# Fitting a helical minibinder to a bacterial nucleotidyltransferase domain

The surface this binder covers is one face of a helix, bordered by strands and loops rich in aspartate. It belongs to a bacterial polymerase beta nucleotidyltransferase domain-containing protein. The starting binder, 67 residues long, laid its first two helices against it. Every structure and binding effect described here was computed, not measured.

Target sequence: MSASSREILAELKALLAHRFGEEVQQVMLFGSQSQGTATEDFDYDILVVLQHEYDWRKEKQIINACYHLDLKYDILTDVKVISLNELHSPKGQQPYIVNALQKGMSV

Starting binder: MSSRAKKMELRLLRIARSIASNSNPSKKTINRYIRDAKKIIYVLEDENDPRLLSEARSLLRQLERMQ

This is the structural model for those sequences.
Amino acid sequence: MSASSREILAELKALLAHRFGEEVQQVMLFGSQSQGTATEDFDYDILVVLQHEYDWRKEKQIINACYHLDLKYDILTDVKVISLNELHSPKGQQPYIVNALQKGMSV
Amino acid sequence: MSSRAKKMELRLLRIARSIASNSNPSKKTINRYIRDAKKIIYVLEDENDPRLLSEARSLLRQLERMQ
């Protein structure tokens, strides 16, 4: 009930949109934080959907940007990155991707 | 030292103090600390702070021995 998960997610989306522009298509919170089952030492499971294919350098840039919020809110974001093409491939059928799309929170 | 590096250092110190004061932390707690330390290292690899990077790596090794 501190800064709510929705508020943190909104700030994260704004940060990523500012730094990466249209490349960032969607930012979702999933897992226990999105469903209210979080315990005292819980991660923020984050899915970032990118418009284009990306390499390890882009993924690292996104994770580094997210760490700003880890420090600001004293939390741990667990960031996963997927492209639109990957989302429509077998990689998009991974359980955590399906869970994020079905039960995740977006803003 | 940058403001960001200072915050990462404080985070590492809290982990170190936590495991120094609790000789038997839960496996869930140790695994969370390992994830945090790995992310700090990953971020620090793009920073120019080799001393802090070395400290983070040393703490990670200690945590991994506790699994």

## Along the binder's second helix

The first mutant was K28R/K39A/I40T. K39 lay against target Y67, formed a salt bridge with D70 and hydrogen-bonded to T77, while K28 grazed target T39 and D41, and I40 grazed Y67. It was predicted to bind far worse than the start. No reliable pose emerged, plausibly because alanine can replace none of the lysine's polar bonds.

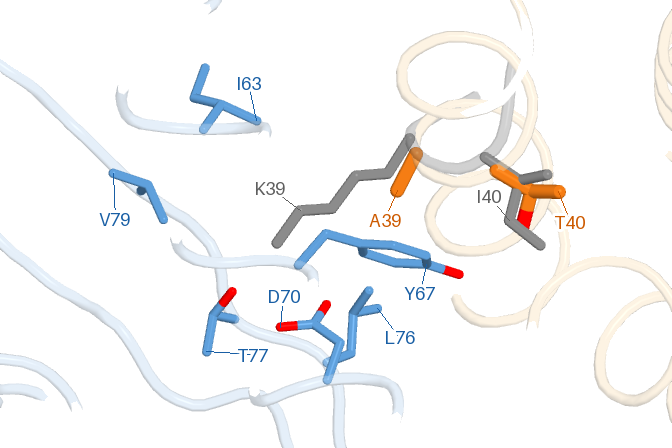
K39A and I40T overlaid on the earlier pose near target Y67, D70 and T77, with old side chains gray, new ones orange and target residues blue. Throughout, dashed lines are the polar contacts of just the one model drawn; the discussion ignores those that don't recur across predictions.

Next came R4L/K28R/R35E. R4, on the first helix, hydrogen-bonded to the backbone of target N64, and R35 paired with target D43. Predicted binding was far worse, with no settled pose. Glutamate beside D43 may have turned attraction into repulsion.

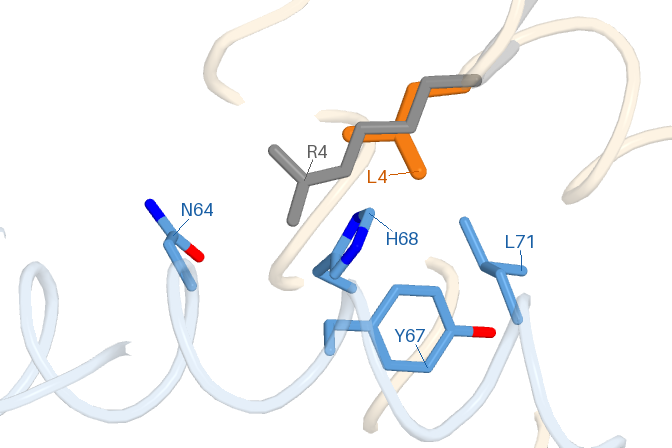
R4L overlaid on the earlier pose near target N64, Y67 and H68.

R4I/K28R/K39M revisited R4's bond to target N64 and K39's bonds to D70 and T77. This too was predicted to bind far worse, and its placement was uncertain. Methionine approaches lysine's length but lacks its charged tip.

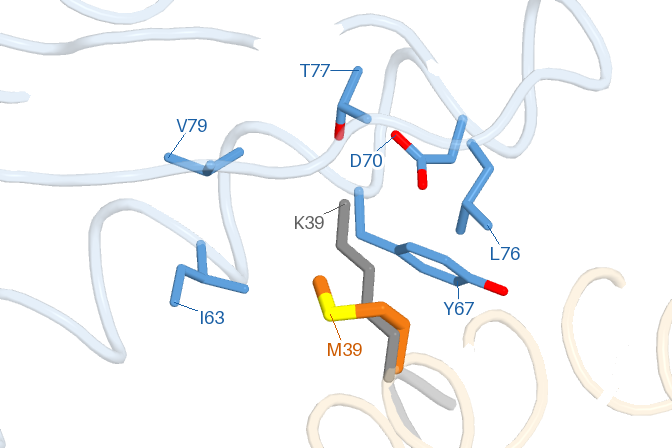
K39M overlaid on the earlier pose near target Y67, D70 and T77.

K28R/V43L paired the peripheral lysine edit with one at V43, which rested against target N64 and Y67. The mutant was predicted to bind far better and became the best design so far. L43 kept both neighbors, R28 only brushed target T39, and R4 gained contact with Y67, although M8, Y42 and E45 lost contacts. Leucine may have filled the space more fully, but neither edit was tested alone.

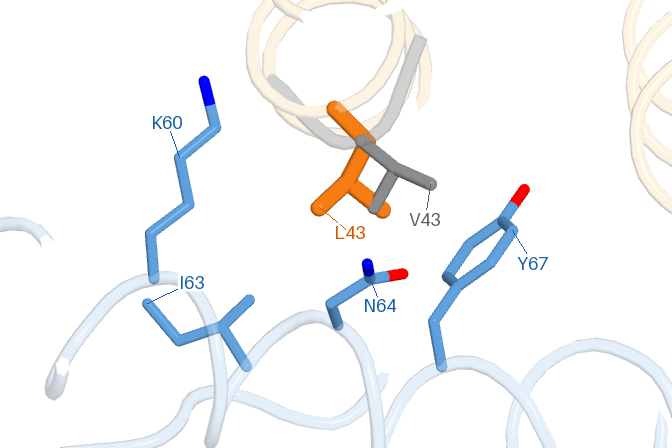
V43L beside target N64 and Y67.

Built on that design, R35L/K39H replaced the salt-bridge partners of target D43 and D70. It was predicted to bind worse. The binder adopted another pose, with L35 against target W56, K60 and I63, and H39 touching Y67 and hydrogen-bonding to D70. The shorter histidine no longer reached T77, which may have loosened the original arrangement.

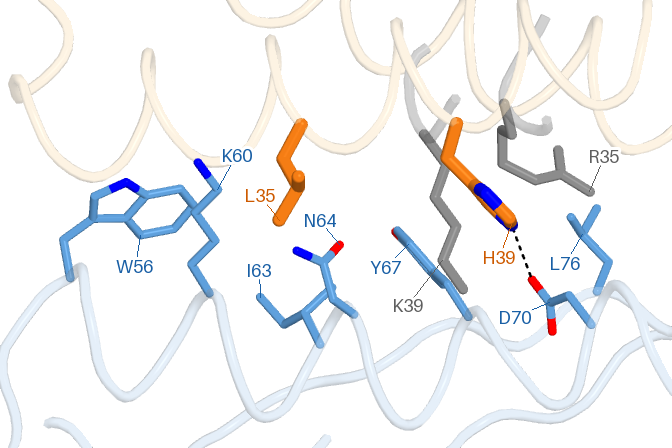
K39H and R35L with target W56, K60, I63, Y67 and D70.

## The target's helix and the loop after it

R11Q/R35I/L43F changed R35, L43 on target N64 and Y67, and R11, which paired with target D74 and bonded to the backbones of D70 and I75. The prediction was far worse binding, without a dependable pose. Losing the charges that faced two aspartates is one possible cause.

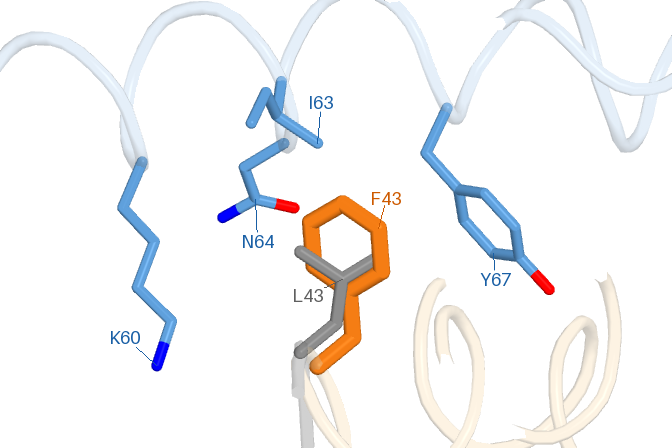
L43F overlaid on the earlier pose near target N64 and Y67.

R4E/Y42N altered opposite ends of the interface. R4 touched target N64 and Y67, while Y42 lay against target K60 and bonded to it through the backbone. The pair was predicted to bind better and was carried forward. E4 hydrogen-bonded to target H68 and contacted L71, and N42 stayed against K60. M8 regained L71, R11 traded its D70 backbone bond for one to Y67, and L43 lost Y67. Glutamate may suit the neighboring histidine better than arginine did, though Y42N could share the credit.

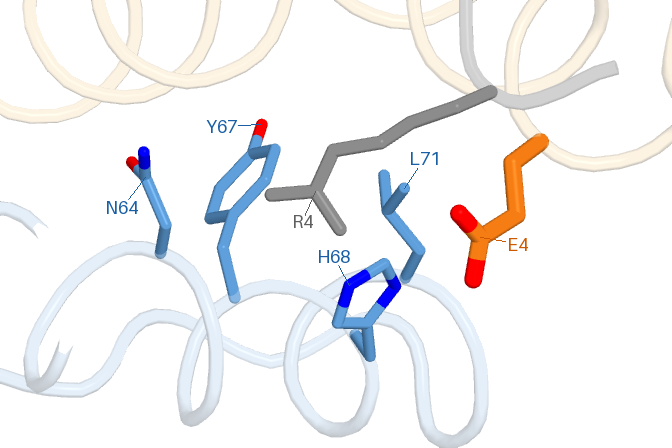
R4E beside target N64, Y67, H68 and L71.

E4Y/L43N/D46N took on that new glutamate, L43 (now against target N64 and H68) and D46, which bonded to target K60 and N64. Predicted binding became far worse, and the pose was unresolved. Removing two acids and a hydrophobic side chain probably cost too much along the target helix.

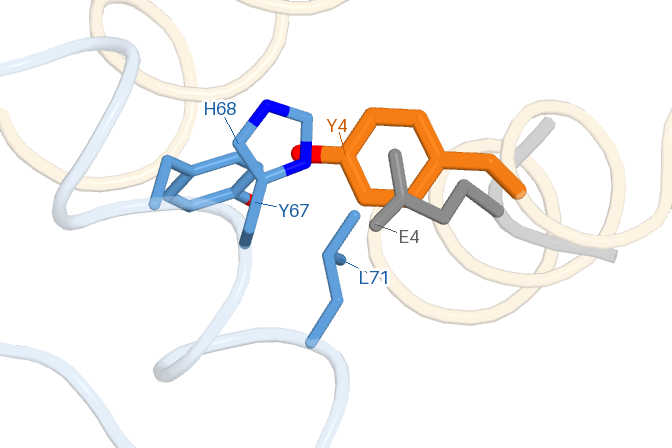
E4Y overlaid on the earlier pose near target Y67, H68 and L71.

In M8L/R11W, the old methionine covered target Y67 and L71, and the arginine bonded to Y67, D74 and the I75 backbone. The mutant was predicted to bind far worse and could not be placed reliably. Tryptophan likely made a poor substitute for a flexible, charged hydrogen-bond donor.

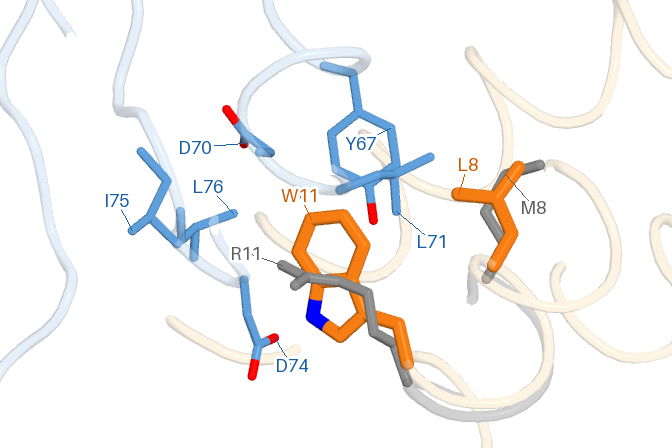
R11W and M8L overlaid on the earlier pose near target Y67, L71 and D74.

R35L/L43Y/L53A changed R35, which touched target D43 and D78; L43, against N64 and H68; and L53, on the third helix with no lasting target contact. It was predicted to bind better and became the best design so far. L35 settled against target L76 and D78, and Y43 against N64 and Y67, while E4's contact with H68 thinned to its hydrogen bond. A broader ring and a nonpolar partner for L76 could both have helped. R35's salt bridge was evidently dispensable here, which points toward K39H in the earlier R35L/K39H mutant.

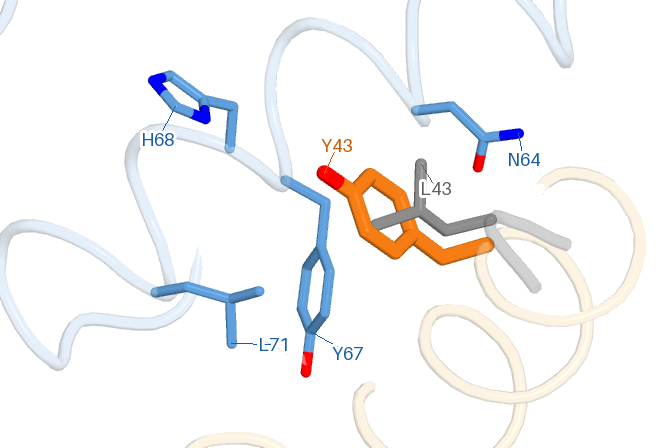
L43Y beside target N64, Y67 and H68.

## The aspartates and the central tyrosine

R32N/I40W replaced R32, which paired with target D41 and D43 and touched L76, and I40, which lay against Y67. Binding was predicted to be far worse. N32 kept only L76, and although W40 still touched Y67, both R11 and D36 lost their hydrogen bonds to that tyrosine. The lost charge, crowding by tryptophan, or both may be responsible.

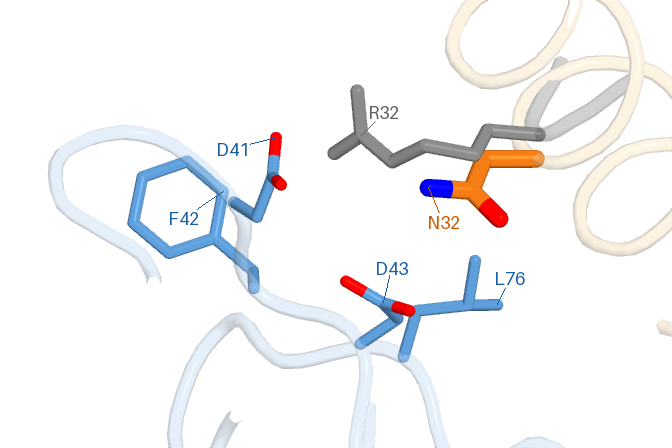
R32N near target D41, D43 and L76.

R11G/E45L removed R11's bonds to target Y67, D74 and I75, along with E45's salt bridge to target K60. The mutant was predicted to bind far worse, with no trustworthy pose. Besides giving up charge pairs, it introduced a glycine that could destabilize the first helix.

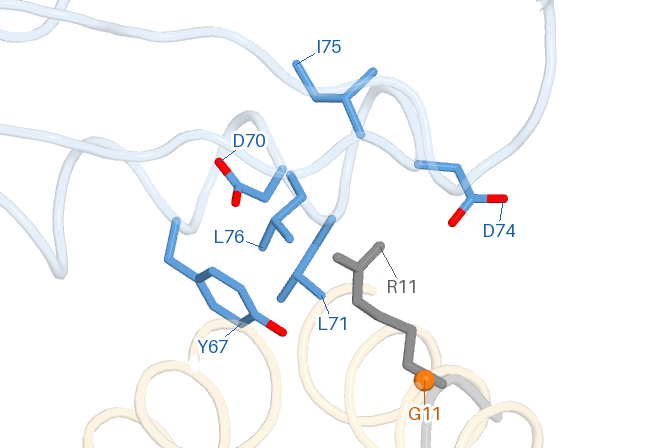
R11G overlaid on the earlier pose near target Y67, D74 and I75.

E4L/Y43A changed the glutamate on target H68 and L71 and the tyrosine on N64 and Y67. Far worse binding was predicted. L4 touched H68 without a hydrogen bond, A43 scarcely reached either neighbor, and D46 lost its bond to target N64. Alanine probably left the space along the helix underfilled.

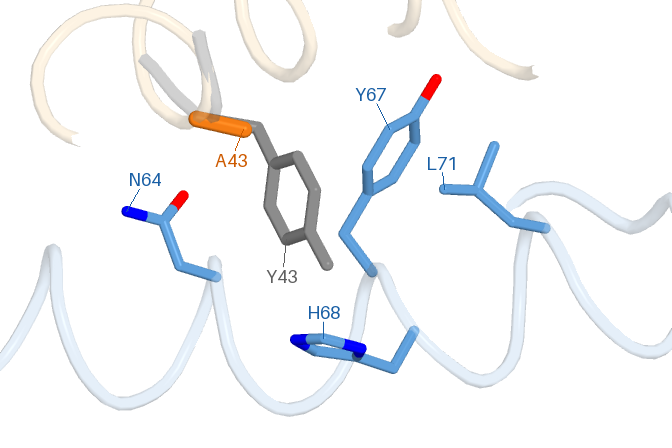
Y43A beside target N64 and Y67.

M8I/R11M/I40T edited three residues around target Y67, with M8 also touching L71 and R11 also holding D74 and I75. It was predicted to bind far worse. I8 kept the methionine's contacts and T40 hydrogen-bonded to Y67, but M11 only skimmed the ring and D36 lost its bond to it. New backbone bonds, from K7 to target L71 and N42 to target N64, apparently could not make up for the missing arginine.

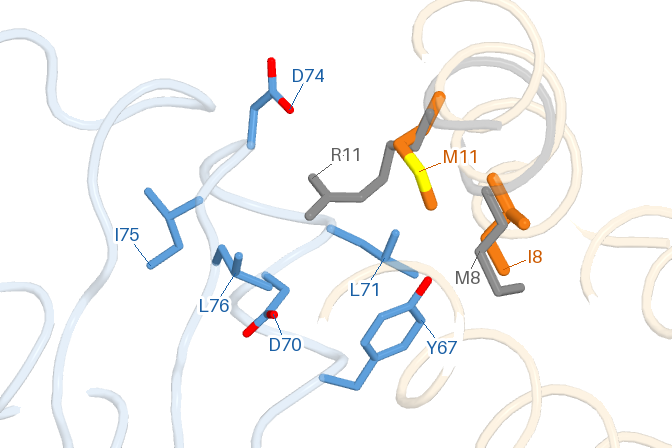
R11M and M8I near target Y67, L71 and D74.

## The binder's lysines and arginines

K39Y/N42Y exchanged K39, which lay across target I63 and Y67 to reach D70 and T77, and N42, beside K60. Predicted binding was far worse, with the pose undetermined. Since earlier designs accommodated Y42, the loss of lysine is the likelier cause.

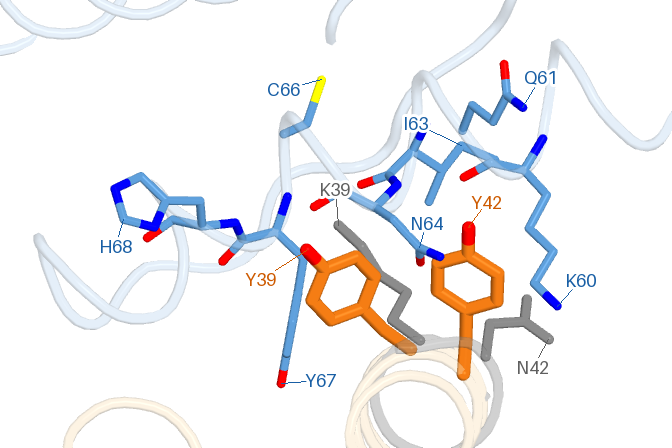
K39Y and N42Y overlaid on the earlier pose near target K60, I63 and Y67.

R14V/K39H changed the same lysine together with R14, a salt-bridge partner of target D74. This mutant was also predicted to bind far worse, and no convincing pose appeared. Neither valine nor a mostly neutral histidine would be expected to balance an aspartate.

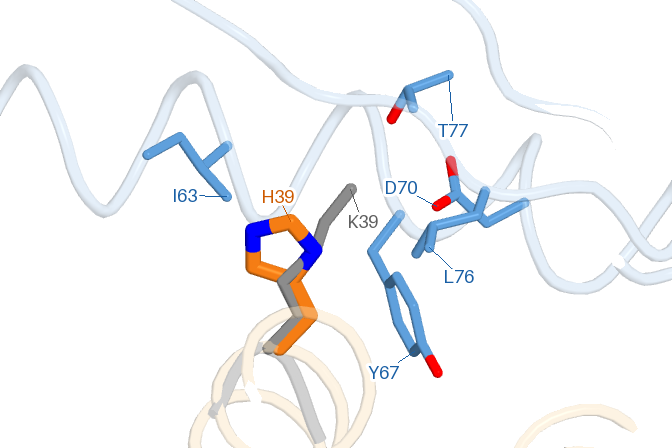
K39H overlaid on the earlier pose near target Y67, D70 and T77.

R11N/R14K/R32K replaced the two arginines at target D74 and the one spanning D41 and D43. The prediction was far worse binding. N11 and K14 made only glancing contacts, K32 paired with D41 alone, and D36 lost its bond to Y67. Arginine's reach and broad hydrogen-bonding tip may matter beyond its charge, though the simultaneous edits blur this.

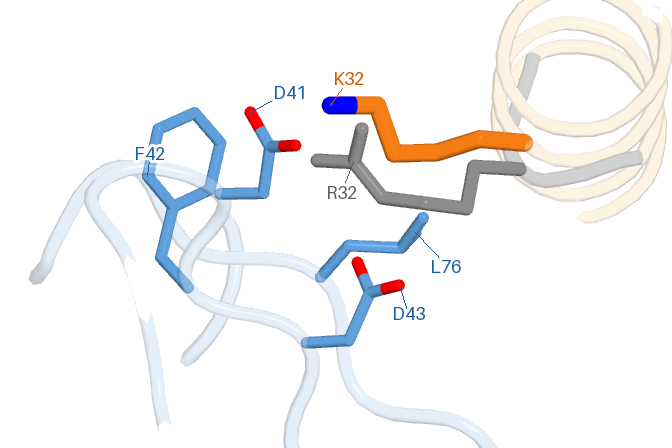
R32K near target D41, D43 and L76.

## What this surface asks of a binder

The best design overall carried R4E/K28R/R35L/Y42N/V43Y/L53A. It was predicted to bind far better than the start, with a confidently modelled interface in which R28 now paired with target D43.

Final binder: MSSEAKKMELRLLRIARSIASNSNPSKRTINRYILDAKKIINYLEDENDPRLASEARSLLRQLERMQ

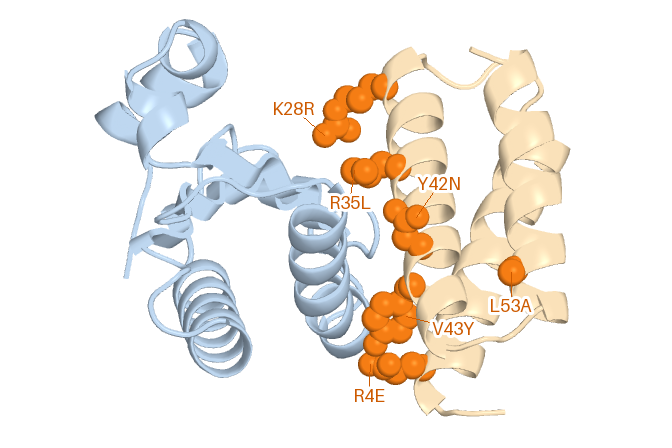
The final complex, with the target pale blue, the binder pale orange and side chains that differ from the start as orange spheres.

The predictions favor long, positive side chains facing the target's aspartates: R11 and R14 at D74, R32 at D41 and D43, and K39 at D70 and T77. Every mutant that replaced R11 or K39 was predicted to bind worse, usually far worse.

Along the target helix, they favor a substantial side chain at binder position 43, leucine or tyrosine, with M8 and I40 also covering target Y67. Binder L35 suits the nonpolar patch at target L76. Acids belong at the helix's ends, with binder E4 at target H68, and E45 and D46 at target K60.

The predictions argue against neutralizing the binder's charges at 11, 32 and 39, shrinking position 43, or disturbing the hydrogen bonds to target Y67. Because every mutant combined edits, these preferences remain inferences about the individual positions.